# Substitutions in a nanobody modeled against a peptidase C39-like domain

A leucine at the end of a helix marks the target site, with a second helix and both ends of the chain nearby. The target is a peptidase C39-like domain-containing protein from Bacilli, possibly one domain of it, and the binder is a nanobody (VHH). All structures here are computed models, and the binding outcomes drawn from them are predictions, not measurements.

Target sequence: MRVLLNVNGRSQYSSDIRPEYQNSACGPTTAHVILNYLCEDETIRTKDVNELYKFLGGTKIGLFKWRMIRNLRRLLGEDWCIEECTLTQAIEQLRLGNPVAMKFDVYFTGQFLKNYTPLYKYHWVPLIGYEIKDNELYLTIHDNGGRNRDSQIRTFKYDDNRKILSFVKIEKEKH

Starting nanobody: EVQLVESGGGVVQPGGSLRLSCVASRISVRGRRFAWYRQTPGNQRDWLATITRFGQLLYADSVKGRFTVSRDNAKNTVYLQMNSLRPEDTALYYCRDVWGDYWGQGTLVTVSS

A model of the two together, with the target as the first chain:
């Protein structure tokens, strides 16, 4: 079973993003990528990453999940469902053509296991796909770029990272 | 207001083909996410296929290679082409406008010899 959405990624280190934001802009960049994907033909928002950094309440140490949720609700209004969701719900979103905001966070989850080597210790990314292969779940993301490079698509084993992952769905509800 | 009307269901022998139609009113199918589901008695609806805003096609493994979703903007219609039908494909088939969460009434497909 494989789903991969054609989402255009974006580097959080892009030259149009304020230098003072770049190292902590993964949350706002994730929101920007997802909203642009969901709303491309409908014209409505979109604030650039700098505007989203401010509006979502970004900080030098990152964007807290509760701020992402609260401030996206304020930005998008009552027609939108913005909430933390399970892995199963995130997979359902992908099946319906919705990318999902996904967070790696060893600090909030308290993971100190010696044999635990997640892909990131702290990072927000757009989740854009999944694959089940040999009874293993793989997740596919845009990584939001790096020093001197654009965003690239990465695939990783869910089980290697599951202890520190959380998911926020972003979808418009029926009026 | 918004209405989705499925049609094209019927009785077909195993290995046969059917094309389901989902005609939309009060919304355009152009650039919208539509999905097909099916349901058997006593079970939850199963996701089968999605056509995304940009025309990307996504399929459940159970139908991949046999079913094809498409849209015709001029007729404001989304299709599900079903080939190589099997008895386990017998179900009530629904289309859904994903963004608005509008559902059709369903059209019955029976695969039996």
């Amino acid at each position: 079973m494989r789903v991969l959405l054609n989402v255009n990624g974006r580097s959080q280190y892009s030259s149009d993003i304020r230098p003072e934001y770049q190292n902590s802009a993964c949350g706002p960049t994730t929101a920007h990528v997802i909203l642009n994907y969901l709303c491309e033909d409908e014209t409505i928002r979109t604030k650039d990453v700098n505007e989203l950094y401010k509006f979502l309440g970004g900080t030098k140490i990152g964007l807290f999940k509760w701020r992402m949720i609260r401030n996206l609700r304020r930005l998008l209004g009552e027609d939108w469902c913005i909430e933390e969701c399970t892995l199963t719900q995130a997979i359902e979103q992908l099946r319906l053509g919705n990318p999902v905001a996904m967070k790696f966070d060893v600090y909030f989850t308290g993971q100190f296991l010696k044999n635990y080597t997640p892909l990131y210790k702290y990072h927000w990314v757009p989740l854009i796909g999944y694959e089940i292969k040999d009874n293993e779940l793989y997740l596919t993301i845009h990584d939001n770029g790096g020093r001197n490079r654009d965003s690239q698509i990465r695939t990783f084993k869910y089980d290697d990272n599951r202890k520190i992952l959380s998911f926020v769905k972003i979808e418009k509800e029926k009026h | 207001e918004v209405q989705l009307v499925e049609s094209g269901g019927g009785v077909v022998q195993p290995g046969g083909s059917l094309r389901l139609s989902c005609v939309a009113s009060r919304i355009s199918v152009r650039g919208r996410r539509f999905a097909w589901y099916r349901q058997t008695p006593g079970n939850q609806r199963d996701w089968l296929a999605t056509i995304t805003r940009f025309g990307q096609l996504l399929y459940a493994d159970s139908v991949k290679g046999r079913f094809t979703v498409s849209r015709d903007n001029a007729k404001n219609t989304v299709y599900l082409q079903m080939n190589s039908l099997r008895p386990e494909d017998t179900a009530l088939y629904y289309c859904r406008d994903v963004w608005g969460d509008y559902w059709g009434q369903g059209t019955l497909v029976t695969v039996s010899s």

Residues are numbered sequentially along each chain, not by an antibody scheme. The leucine is target Leu96, and binder Thr50 and Val98 rest against it in the starting model. All substitutions are in the binder, and each variant is compared with its parent, the best design up to that point.

## 1. A35S

Binder Ala35, in CDR1, only grazes target Leu96. Replacing it with serine is predicted to be strongly deleterious, and the starting design remains the parent. The variant cannot be placed on the target with confidence. One possibility is that the added hydroxyl finds no hydrogen-bond partner in nonpolar surroundings.

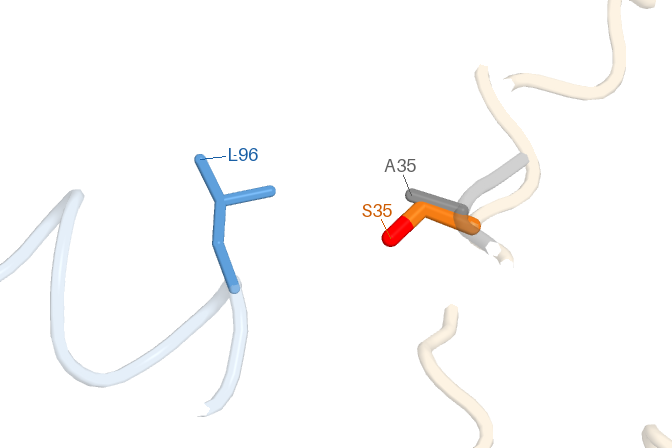
A35S beside target Leu96, with the old side chain in gray, the new one in orange and the target in blue. Only one of the repeated predictions is pictured each time, with dashes for its possible hydrogen bonds; the description keeps to bonds found in a majority of the models.

## 2. A35E

The same alanine, at the edge of target Leu96, now becomes glutamate. This variant ranks far lower and is dropped. It also lacks a reliable model of the complex. Since both a small polar side chain and a longer charged one fare badly, the position probably suits something small and nonpolar.

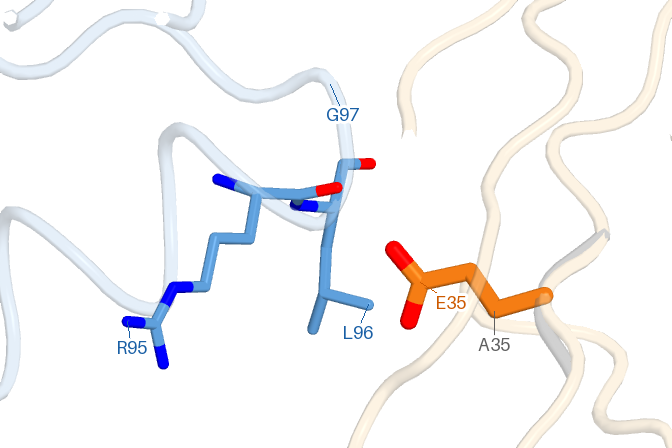
A35E laid onto the earlier design's pose, with target Arg95, Leu96 and Gly97.

## 3. R96E

Binder Arg96, at the base of CDR3, makes marginal contact with target Leu96. Reversing its charge is predicted to be very harmful, so the parent stands. No dependable binding geometry emerges. Such a light contact hardly explains the loss, which may instead reflect local electrostatics or the support of CDR3.

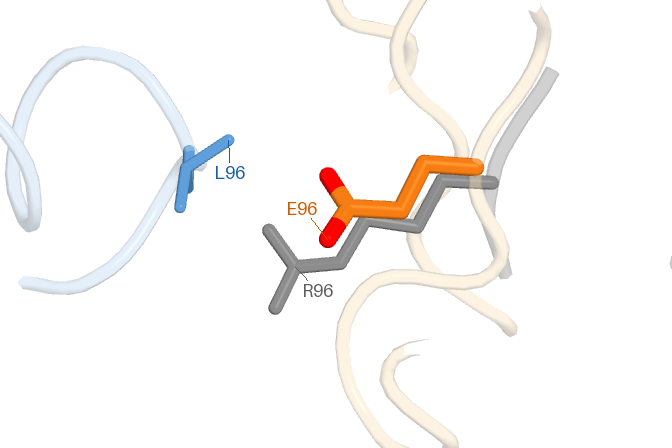
R96E near target Leu96.

## 4. R33H

In CDR1, binder Arg33 lies against target Gly97 and hydrogen-bonds to Asn98. The histidine variant ranks higher and becomes the parent.

His33 keeps both interactions and adds a hydrogen bond to the backbone of target Gly97, although binder Arg53 loses its bond to the backbone of target Leu38. Glycine leaves its main chain accessible, and a compact imidazole may engage it more neatly than a long, flexible arginine.

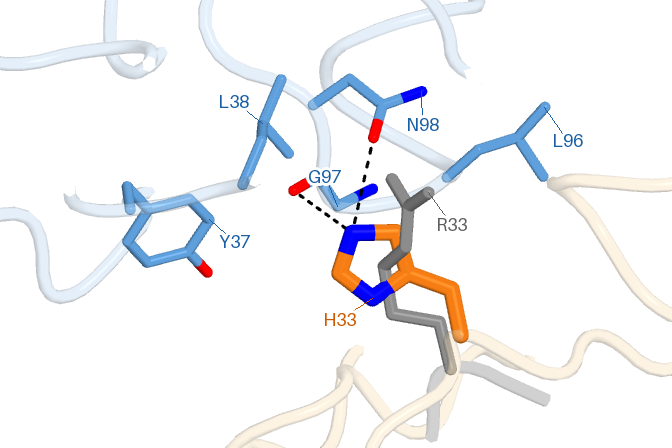
R33H with target Tyr37, Leu38, Leu96, Gly97 and Asn98.

## 5. D101N

Binder Asp101, in CDR3, has no persistent target contact in the current parent. Changing it to asparagine is predicted to be beneficial, and the substitution is carried forward. Asn101 makes no persistent contact either, so direct interactions do not explain the gain. Removing a negative charge may help at a site that includes target Glu40 and Glu173.

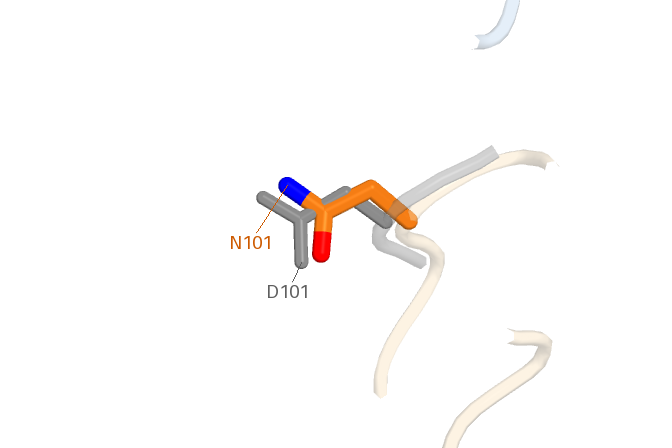
D101N, with no target residue close enough to be drawn.

## 6. Y102W

This variant puts tryptophan in place of binder Tyr102, a CDR3 residue that leans on target Lys174. The substitution is predicted to be neutral and is not kept. Trp102 rests on target His175 instead, apparently trading one contact at the target's C-terminal end for another of similar value.

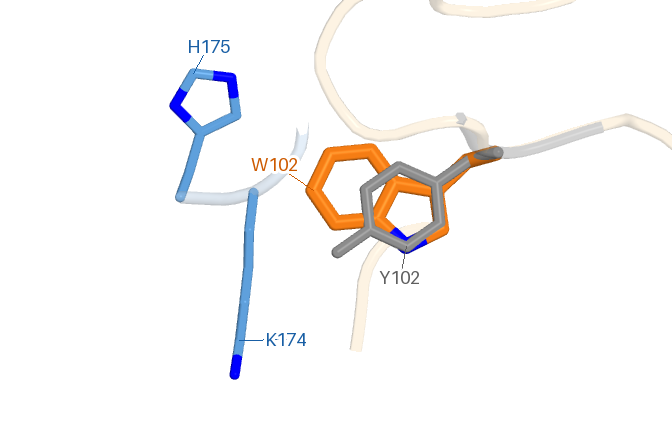
Y102W with target Lys174 and His175.

## 7. V98Y

Binder Val98, in CDR3, packs directly against target Leu96. With tyrosine here, the design ranks far worse, and valine stays.

Tyr98 still meets target Leu96, adds packing with Asn98 and Glu171, and hydrogen-bonds to Gln93, Asn98 and Glu171. More contacts therefore need not mean stronger predicted binding. The large ring may strain the fit, or bury polar groups at a cost that its hydrogen bonds do not repay.

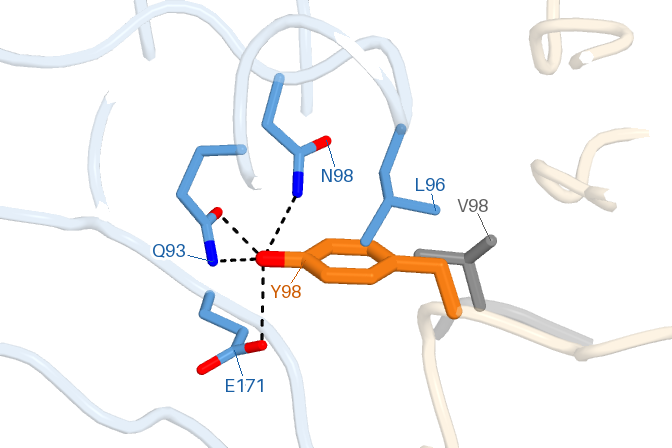
V98Y with target Gln93, Leu96, Asn98 and Glu171.

## 8. H33L

Binder His33 sits against target Gly97 and hydrogen-bonds to its backbone and to Asn98. Leucine in its place is predicted to be highly deleterious, and the parent is unchanged. The variant's position on the target is uncertain. Unlike histidine and arginine, leucine has no side-chain hydrogen-bonding groups, which suggests that this spot needs a polar partner.

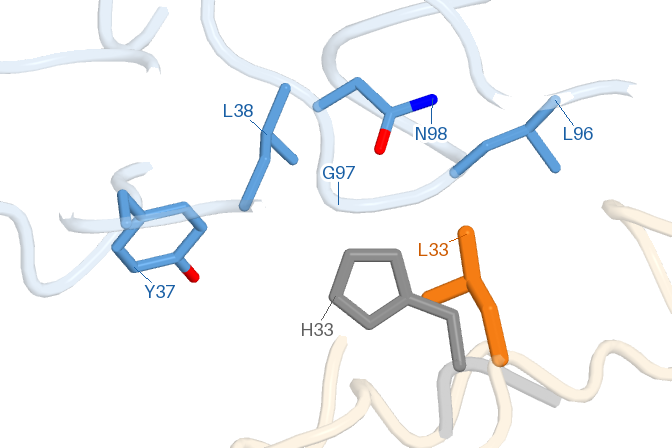
H33L with target Tyr37, Leu38, Leu96, Gly97 and Asn98.

## 9. H33R and G55D

Binder His33, the partner of target Gly97 and Asn98, returns to arginine. Binder Gly55, a CDR2 residue without a stable target contact, becomes aspartate. Together they rank lower, and the variant is set aside.

Arg33 keeps the packing on target Gly97 and the bond to Asn98, but lacks the backbone hydrogen bond. Asp55 gains no lasting contact, and neighboring binder Gln56 stops packing against target Asn6. The result agrees with the earlier preference for histidine, although the two effects cannot be separated.

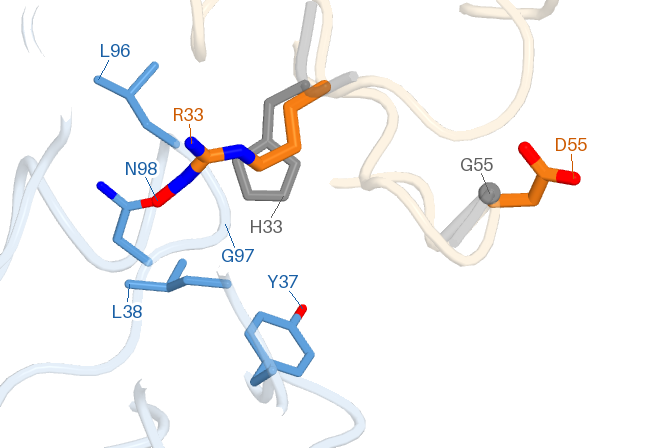
The H33R and G55D variant, shown with target Tyr37, Leu38, Leu96, Gly97 and Asn98.

## 10. G55D and R96K

Binder Gly55, which makes no regular contact, again becomes aspartate, while binder Arg96, which brushes target Leu96 and Glu171, becomes lysine. The pair is predicted to be helpful, and both substitutions enter the parent.

Asp55 stays clear of the target, and Lys96 only skims Leu96, so the contacts offer no explanation and neither substitution can be credited alone. Lysine does preserve the positive charge that R96E reversed, consistent with a preference for a basic residue near target Glu171.

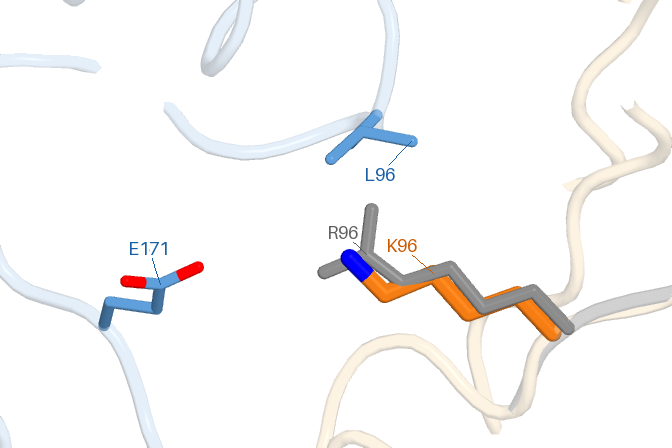
R96K with target Leu96 and Glu171.

## 11. W99F

In the current parent, binder Trp99 of CDR3 lies against target Leu38, Glu40 and Lys172, and its backbone hydrogen-bonds to that of Glu173. The phenylalanine variant ranks better and takes over as parent.

Phe99 gives up the packing on target Lys172 but retains Leu38 and Glu40, and its backbone now bonds to those of both Glu173 and Lys174. Binder Arg32 also gains a salt bridge with target Glu40. The smaller ring may let CDR3 settle closer along the target's C-terminal segment.

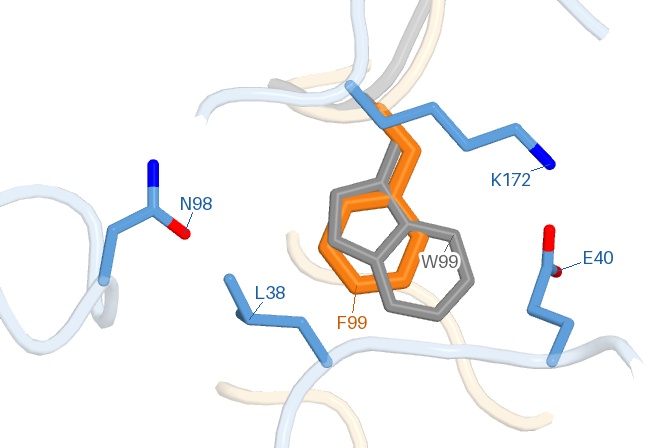
W99F with target Leu38, Glu40, Asn98 and Lys172.

## 12. T52I and F99M

Binder Thr52, in CDR2, lightly touches target Tyr37 and Gly97, and becomes isoleucine. Binder Phe99, which packs against target Leu38 and Glu40 and pairs with the backbone of Glu173 and Lys174, becomes methionine. The combination is predicted to be very harmful, and neither is retained.

Modeling yields no trustworthy complex. The cause could be the loss of a flat aromatic ring at position 99, added bulk and a missing hydroxyl at position 52, or both.

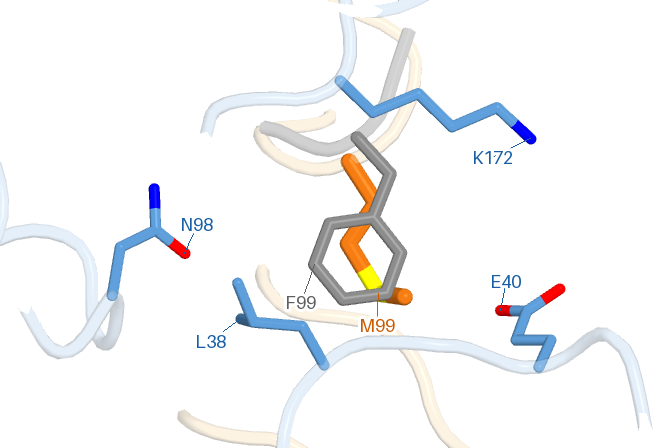
F99M with target Leu38, Glu40, Asn98 and Lys172.

## 13. I27L

Binder Ile27, in CDR1, rests against target His175. Exchanging it for leucine is predicted to be harmless but brings no advantage, so isoleucine stays. Leu27 holds no consistent contact, which suggests that packing on the target's last residue contributes little.

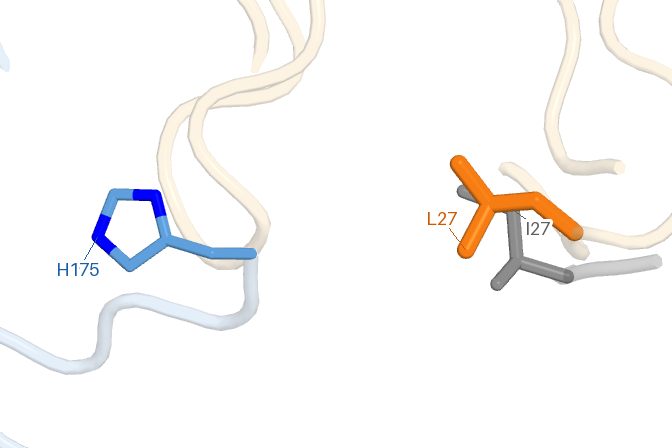
I27L near target His175.

## 14. D97E

Binder Asp97, in CDR3, has no sustained contact with the target. Lengthening it to glutamate is predicted to be strongly deleterious, and the variant is discarded.

Glu97 has no such contact either, but binder Phe99 loses its packing against target Glu40. Because the charge is unchanged, the likely cause is geometric: aspartate may hold CDR3 in a shape that the longer side chain disturbs.

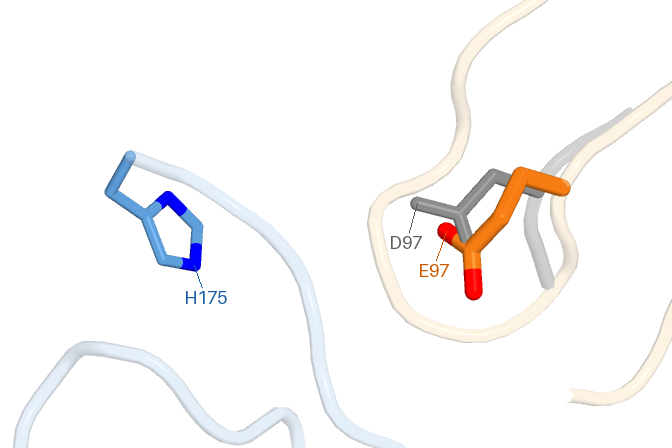
D97E with target His175.

## 15. G31A

Binder Gly31, in CDR1, just reaches target Glu40. The alanine variant ranks about level with the parent and is not adopted. Ala31 forms no persistent contact, so the loop appears to accept a methyl group without profiting from it.

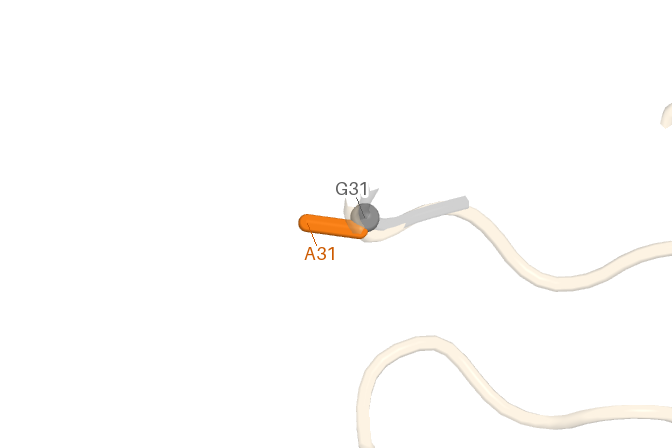
G31A, with no target residue near enough to appear.

## The best design

The best design is variant 11, which carries R33H, G55D, R96K, W99F and D101N. It ranks far higher than the starting nanobody, and its interface is predicted with confidence.

Final nanobody: EVQLVESGGGVVQPGGSLRLSCVASRISVRGRHFAWYRQTPGNQRDWLATITRFDQLLYADSVKGRFTVSRDNAKNTVYLQMNSLRPEDTALYYCKDVFGNYWGQGTLVTVSS

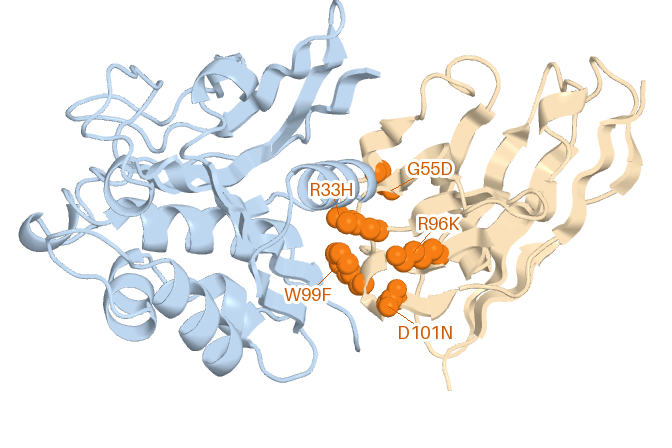
The whole final complex, with the target in pale blue, the binder in pale orange and side chains that differ from the start as orange spheres.

## What the predictions favor at this site

Around target Leu96, the predictions favor compact nonpolar side chains: valine over tyrosine at binder position 98, and alanine over serine or glutamate at 35. Beside target Gly97, binder position 33 needs a hydrogen-bonding side chain, with histidine ahead of arginine. Against target Leu38 and Glu40, phenylalanine is preferred to tryptophan at binder position 99, whose backbone pairs with the target's C-terminal segment.

Several unvaried binder residues complete the modeled interface. Tyr37, Trp47 and Thr50 cover target Arg95 and Leu96, while Arg53 and Phe54 meet target Tyr37 and Leu38. Binder Arg32 pairs with target Glu40, and binder Gln56, Leu58 and Asp61 follow the target's N-terminal segment.

Binder positions with little direct contact also matter. The predictions favor a basic residue at 96, aspartate at 97 and asparagine over aspartate at 101, while conservative substitutions at 27, 31 and 102 make little difference. They argue against polarity at 35, leucine at 33, glutamate at 96 or 97, a bulky ring at 98, and the combination of T52I with F99M.